# Design review: a nanobody against an SMI1/KNR4 family protein

The target was an SMI1/KNR4 family protein from Actinomycetes.

Target sequence: MGHRTGNDEVLDIQDLWDDSPYALRDYVEDTPPTPELIAELEAELGGYRLPRSYVALMRAHNGGVPNRAFFPLPGVSSPDQATGVAVNGVYGIGRTKPNSLGGEFGSRFWIEEWEYPDLGVYFADTPSAGHDMLAFDYRAHGRTGEPTVVHVDQEDDFRVTPLAENFTAFVRGLVEWRGRARAGTKP

Starting nanobody, numbered sequentially: QVQLQESGGGLVQAGGSLRLSCTTSGFTFKRYGGSWFRQAPGEEREFVGEISSSGRYTRYADSVKGRFTISRDNAKNTFYLQMNSLKTEDTAVYYCARSSPKSFGGYYESLYGPWGQGTQVTVSS

Computed backbone of the complex, before any changes:
């Protein structure tokens, strides 16, 4: 509940992050992002203004692996299966971790190396190791407007699927990944 | 099912050239990178080189830079390794592997694969 109104939004979700050694090594930047770093990365990534709720969350915990790591989608399922998007980690605002906005596998890598569409900022990865990604999509409201959150599937001709109207709704929509093994990755 | 098959190995004199092919099936070729590794008897498998899905980025082990060239032909679903100025220390079984986006650069080595069966290259003095 402890969020502020006005220019800053803060998500206050208990037990959001799994601070395993893996998460700390590959996702969690050592320091909160400074205003200078935020501005530099926004310019480098194409002039896209990062959502204020994302910035606030990263200032509190700069990147990480969420404990609730599955975003359900409508679709055909059996009693033993659910349709949705698995999340491996959320990229921090930084340059030192491989899975950060300015890191080795940052947003420009996906656009320039692997031809992901330049619709915004790729801010979270999945267990596919880059065959699908999550992005802030700025096409509806412009580079300085509030982006939606989408899934982009490289294996389906970069099909874009809306997930949430904004970052806050995306995070609140995440649920636990209940015991499922996933192809090509460790559980 | 994903398959990779190396061909083009053989016996070649030092200073000679050889071109290896890696023919693939069972996946959307243009969406993946490709890599070459080699293994000499009694040694660990070592990285030789890698090409991105777009073909714009290549990287090579220091021991082969300037002598080996990796390329790809999307129409034939095939990766190539052109080996020039061969040395006796290049003698090995050569393997190709599919590279996913995050395996490129060697950062997550467990993500290379699946692998071909290998082709023997023997460089005589």

All structures and outcomes here were computed rather than measured, and real binding may differ.

## Y57W

Against the starting design, the Y57W variant roughly tied on predicted affinity. Tyr57, in the binder's CDR2, had rested against the target's Glu113. The tryptophan variant could not be placed reliably, so whether the larger ring kept that contact was unclear. The starting design remained the running best.

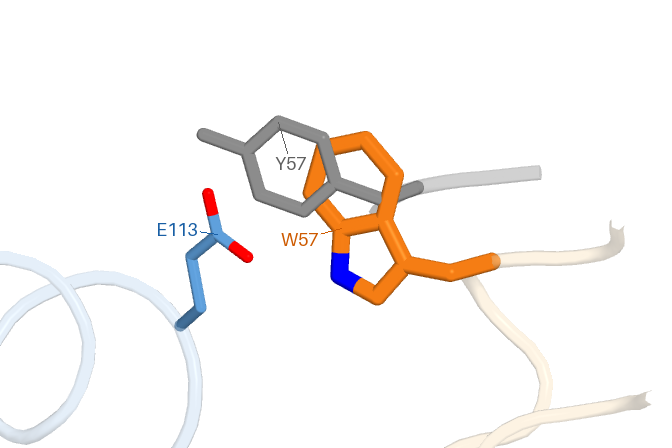
Y57W beside target Glu113, with the old side chain in gray, the new one in orange and the target's residues in blue. Here and below, any dashes link polar atoms that lie close in one sampled model; only those that persist from model to model count as bonds in the text.

## P101S

Taken on its own, P101S was predicted to disfavor binding. Pro101, in CDR3, had nestled among the target's Trp110, Trp114, Ala129, Gly130 and His131. The candidate had no dependable pose, but a small polar serine probably replaced the ring's nonpolar surface poorly and left the loop more flexible.

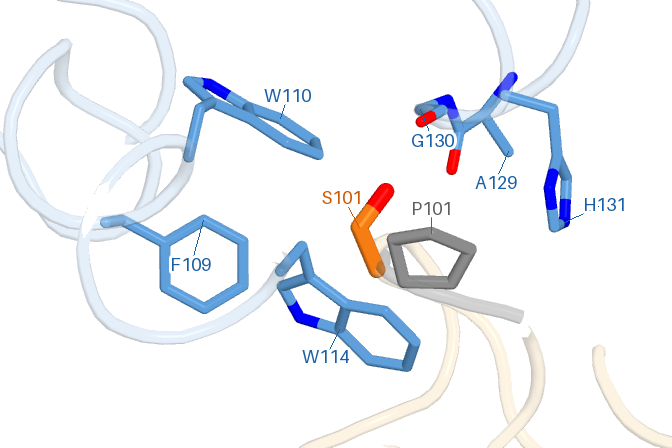
P101S overlaid on the earlier pose, among target Trp110, Trp114 and His131.

## Y108R

Under Y108R, modelled affinity for the target went down. Tyr108 of CDR3 had hydrogen-bonded to the target's Asp26 and Asn99 and lain against its Phe105. Where the arginine would sit was uncertain. Although its charge could complement aspartate, it probably could not reproduce the combination of an aromatic ring and a well-placed hydroxyl.

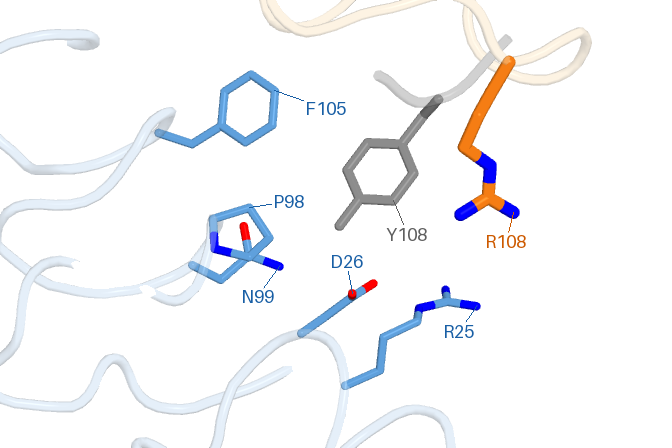
Y108R overlaid on the earlier pose, near target Asp26, Asn99 and Phe105.

## Y57R/K102P

The Y57R/K102P variant lost to the running best on computed affinity. Lys102 in CDR3 had formed a salt bridge to target Asp125, a hydrogen bond to Asn99 and a backbone hydrogen bond to Ala129, while packing against Phe105 and Trp110. Proline has neither the charge nor a backbone NH, which made it a plausible cause. However, the binder's Tyr57 was replaced too, and no reliable complex emerged to separate the effects.

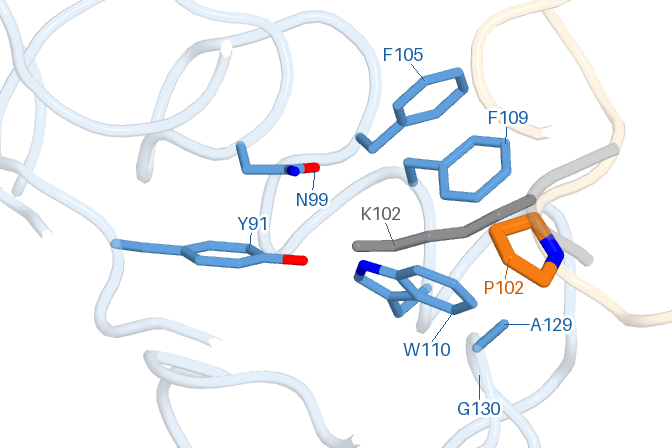
K102P with target Asn99, Phe105, Trp110 and Ala129.

## R31N/S99K

Taken together, R31N/S99K appeared to disfavor binding in the prediction. Arg31 of CDR1 had made a salt bridge with target Asp157 and hydrogen bonds with Gln154, whereas Ser99 of CDR3 only grazed target Trp114. The new arrangement was unresolved. The short, neutral asparagine could not keep the salt bridge, and lysine may have crowded CDR3, but either mutation could have been responsible.

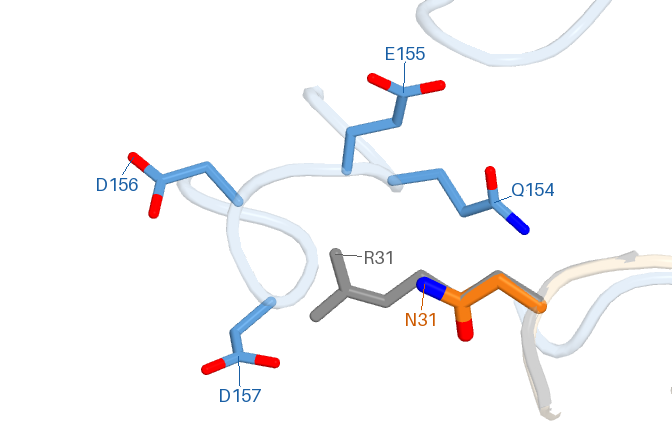
R31N overlaid on the earlier pose, beside target Gln154, Glu155 and Asp157.

## S100D

Under S100D, predicted affinity went up. Ser100 in CDR3 had only brushed the target's Trp114, Ala129 and His131. Aspartate packed against Ala129 and hydrogen-bonded to His131, suggesting that the carboxylate reached a partner that the shorter hydroxyl could not engage. Elsewhere, binder Arg56 gained a salt bridge to target Glu115. This candidate became the running best.

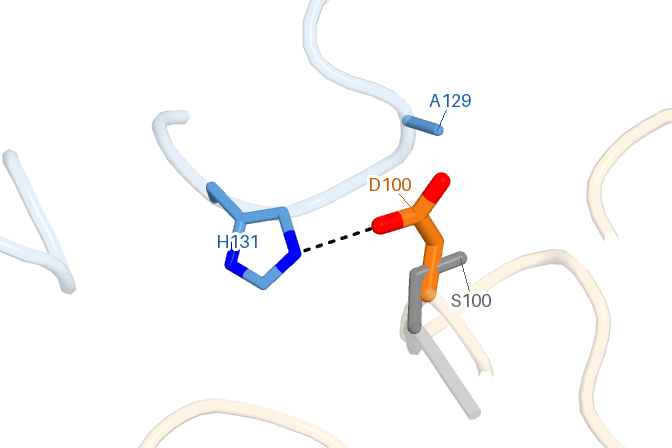
S100D with target Ala129 and His131.

## P101H

Against the running best, the P101H variant lost heavily on predicted affinity. The binder's proline had fitted against target Trp110, Trp114, Gly130 and His131, and no trustworthy placement was found with histidine. As both a smaller and a larger replacement had fared worse, the site seemed to depend on proline's compact shape or its constraint on the backbone.

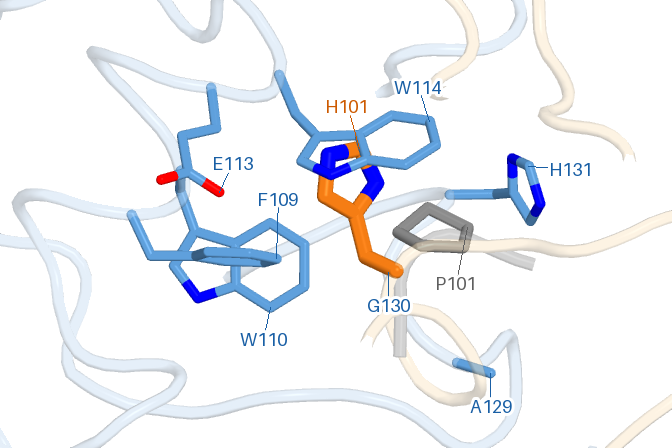
P101H overlaid on the earlier pose, among target Trp110, Trp114, Gly130 and His131.

## S103A

Taken on its own, S103A was predicted to favor binding. Neither serine nor alanine at this CDR3 position held a consistent contact with the target, and the salt bridge from binder Arg56 to target Glu115 disappeared. The contacts therefore did not explain the gain. S103A was carried forward alongside S100D.

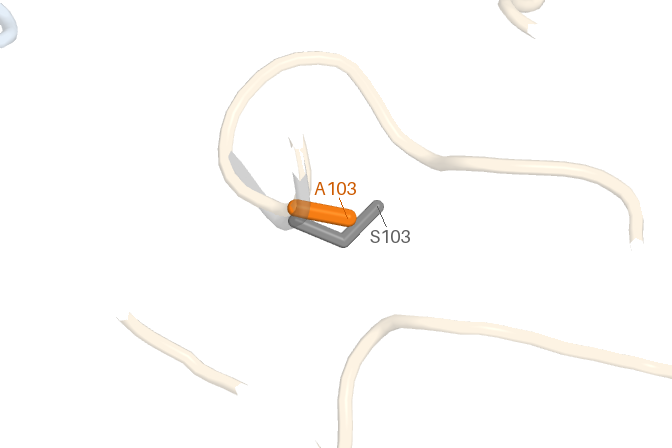
S103A, with no target residue near enough to be drawn.

## S52T/R56Q

Under S52T/R56Q, computed affinity rose. Neither CDR2 residue had a persistent target contact in the running best. Afterwards, Thr52 packed against target Trp114, while Gln56 just reached target Glu115. Threonine's extra methyl group against the indole ring was a reasonable explanation, although neither mutation was tested alone. Both were carried forward.

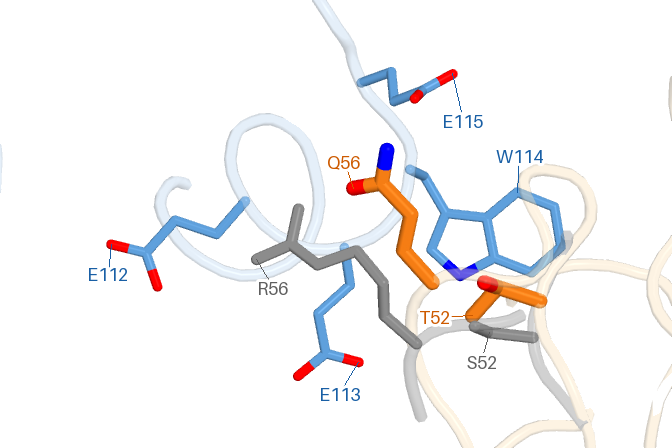
S52T/R56Q beside target Glu112, Glu113, Trp114 and Glu115.

## G105P/L111V

The G105P/L111V variant fell far behind the running best on modelled affinity. In CDR3, Gly105 had skimmed target Glu104 and Leu111 had leaned on target Ala129. The candidate could not be positioned with confidence. Proline may have distorted the loop, the shorter valine may have fallen short of Ala129, or both.

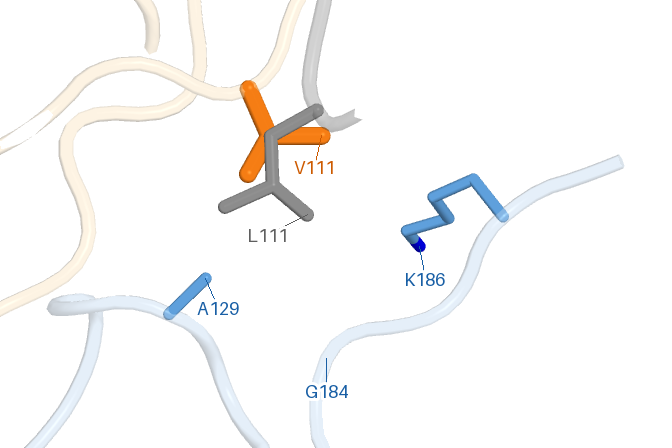
L111V overlaid on the earlier pose, near target Ala129, Gly184 and Lys186.

## R31S

By itself, R31S was predicted to disfavor binding strongly. The binder's Arg31 had lain along target Gln154 and Glu155, hydrogen-bonding to the former and pairing with Asp157. Serine's contacts could not be established, but it lacks the length and positive charge that seemed to suit this acidic loop. That reading also fitted the earlier candidate containing R31N.

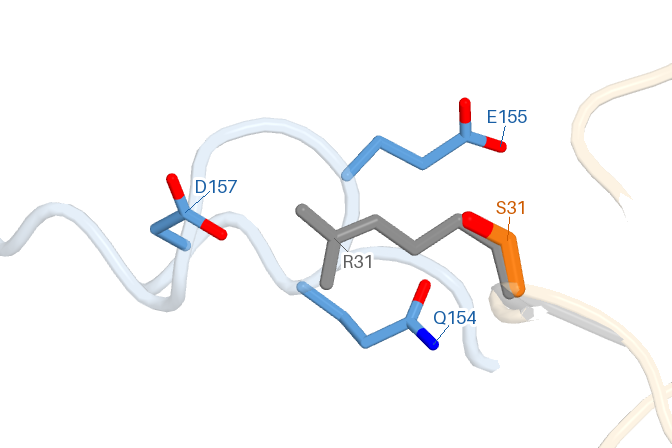
R31S overlaid on the earlier pose, beside target Gln154, Glu155 and Asp157.

## T52I

Under T52I, expected affinity dropped sharply. Isoleucine still touched target Trp114, as threonine had, but the binder shifted. Its Arg31 lost a backbone hydrogen bond to target Gln154, and its Tyr57 lost both packing and a hydrogen bond with target Glu112. Position 52 apparently had room for only a small side chain, so a bulkier one could keep the local contact while disturbing others.

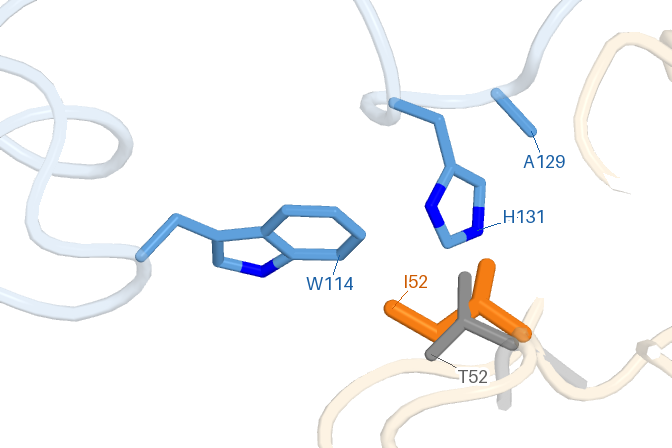
T52I with the old binder overlaid on the new pose, near target Trp114, Ala129 and His131.

## Y57R/G105R

Against the running best, the Y57R/G105R variant lost on predicted affinity. Both arginines formed salt bridges, Arg57 with target Glu113 and Arg105 with target Glu104, and binder Ser54 gained a hydrogen bond to the Glu113 backbone. However, the tyrosine's contacts with target Glu112 were gone, and binder Arg31 no longer packed against target Glu155. Charged groups must shed water to pair, so the new bridges may have repaid too little of what was lost.

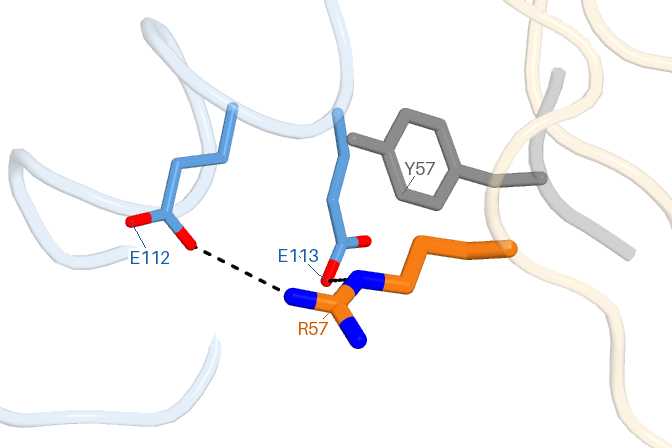
Y57R beside target Glu112 and Glu113.

## D100S/K102P

As a pair, D100S/K102P was computed to disfavor binding by a wide margin. It removed both the CDR3 aspartate that bonded to target His131 and the lysine that paired with target Asp125, leaving no credible pose. The result agreed with the earlier preference for Asp100 over serine, but the share due to K102P was unknown.

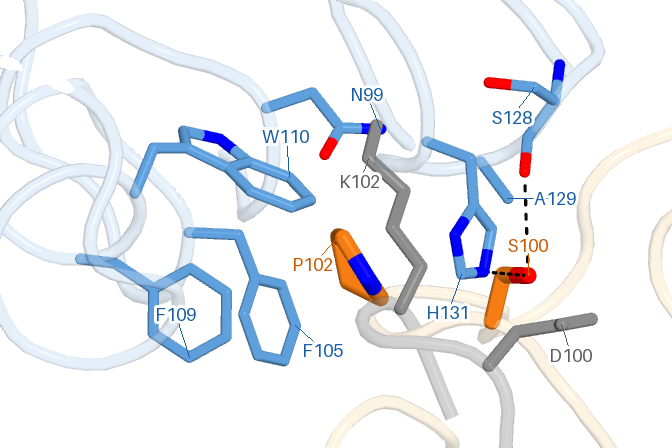
D100S/K102P with target Asn99, Phe105, Trp110, Ala129 and His131.

## F104V

Under F104V, predicted affinity went down steeply. Phe104 in CDR3 had packed against the target's Phe109 and Trp114, whereas valine met the target's Tyr22 instead. Hydrophobic character alone seemed insufficient, probably because spanning those aromatic residues took the reach and flat face of a ring.

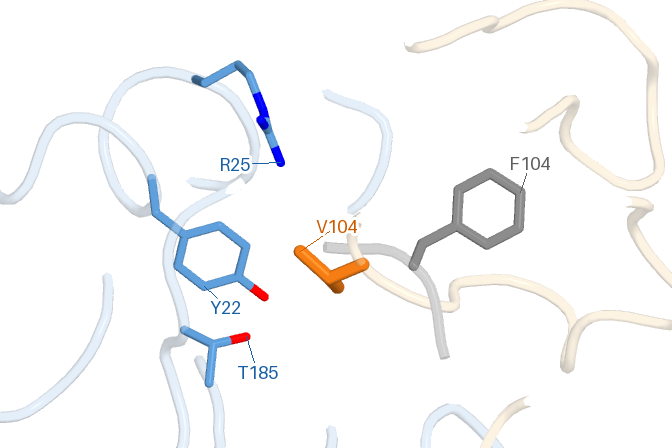
F104V with the old binder overlaid on the new pose, near target Tyr22, Arg25 and Thr185.

## L111I

The L111I variant trailed the running best by a large margin on modelled affinity. The binder's Leu111 had rested on target Ala129, and the new pose was uncertain. Isoleucine is the same size but branches closer to the backbone, as does the valine tried earlier. Such branching may fit poorly here, although the contacts did not account for so large a loss.

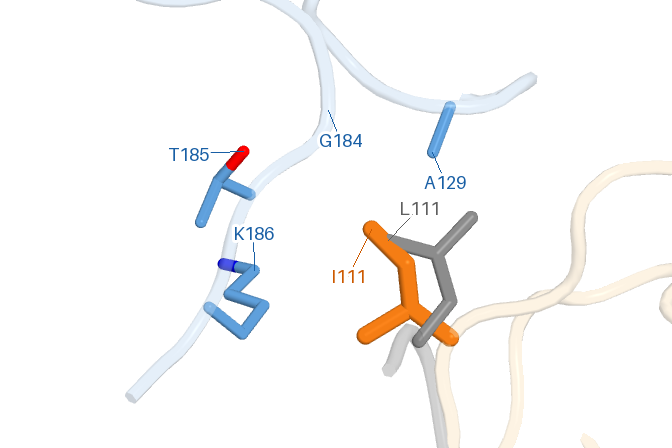
L111I overlaid on the earlier pose, near target Ala129, Gly184, Thr185 and Lys186.

## Q56R/S110A

Taken together, Q56R/S110A was predicted to favor binding. Restoring arginine in CDR2 exchanged a glancing contact with target Glu115 for one with Glu112. In CDR3, Ser110 had brushed target Gly184 and Lys186, while alanine had no lasting partner. Binder Tyr57 also lost its hydrogen bond to the Glu112 backbone, so the contacts left the improvement unexplained. Both mutations were kept.

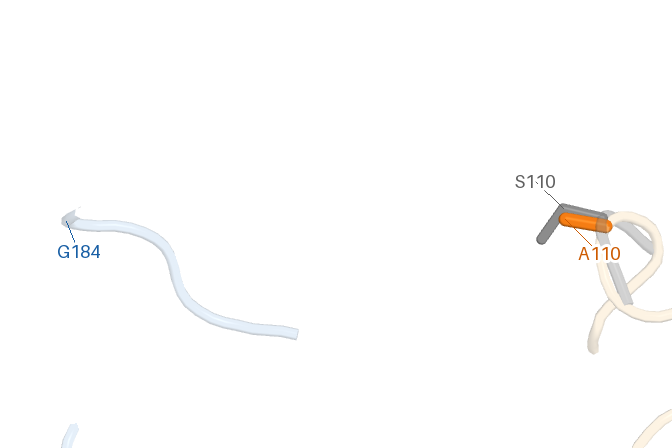
S110A beside target Gly184.

## R31G/P101Q

Under R31G/P101Q, computed affinity fell a long way. Glycine removed the CDR1 side chain that paired with target Asp157, and glutamine put a flexible polar group where the CDR3 proline had met target Trp110 and Trp114. The complex could not be modelled reliably. Single mutations at each position had already done worse, so both probably contributed.

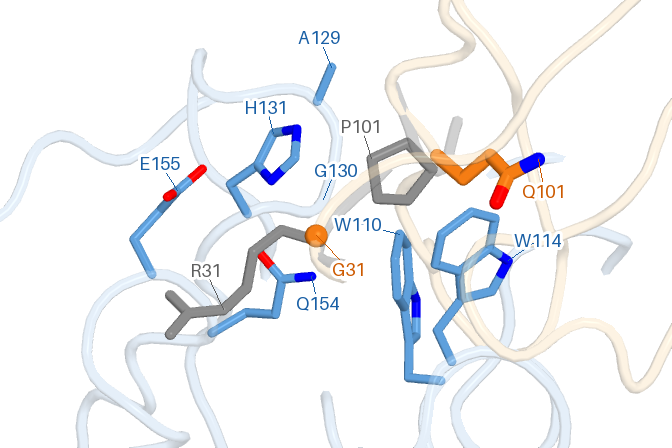
R31G/P101Q overlaid on the earlier pose, with target Trp110, Trp114, His131, Gln154 and Glu155.

## The overall best: S52T/S100D/S103A/S110A

The Q56R/S110A candidate finished as the best design and was predicted to bind far better than the start. With position 56 back at arginine, it differed from the starting nanobody by S52T/S100D/S103A/S110A.

Final sequence: QVQLQESGGGLVQAGGSLRLSCTTSGFTFKRYGGSWFRQAPGEEREFVGEITSSGRYTRYADSVKGRFTISRDNAKNTFYLQMNSLKTEDTAVYYCARSDPKAFGGYYEALYGPWGQGTQVTVSS

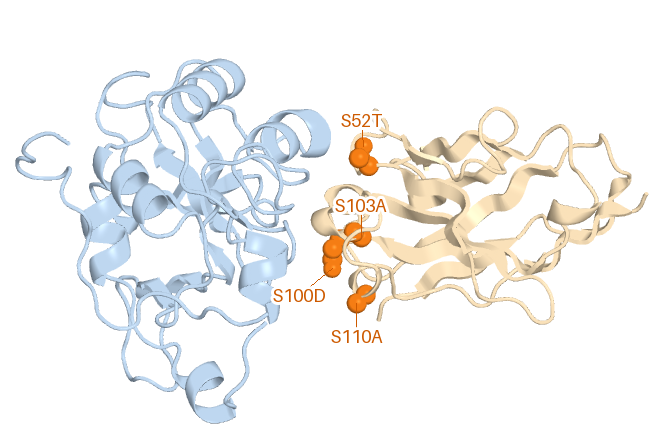
The whole final complex, with the target in pale blue, the binder in pale orange and the side chains that differ from the start as orange spheres.

## What the predictions favored

The modelled interface rested mainly on CDR3. The predictions favored aspartate at binder position 100 to bond with target His131, proline at 101 against target Trp110 and Trp114, and an aromatic ring at 104 beside target Phe109. They also preferred tyrosine at 108 for target Asp26, Asn99 and Phe105, and leucine at 111 against target Ala129. Binder Lys102 looked central through its pairing with target Asp125, although it was never mutated alone.

Outside CDR3, the predictions favored a long, positive side chain at binder position 31 for the target's loop from Gln154 to Asp157, and threonine over isoleucine at 52 beside target Trp114. Alanine helped at binder position 103 and was part of a favorable pair at 110, in both cases without a clear structural reason.

The changes to avoid were shortening the binder's Arg31 or Phe104, replacing its Pro101 or Tyr108, and placing isoleucine at 52 or 111. Every candidate that added a proline to CDR3 also did worse, as did the one that gained salt bridges at 57 and 105. Although this face of the target is rich in acidic residues, the predictions favored a close fit around its aromatic side chains over simply adding positive charge.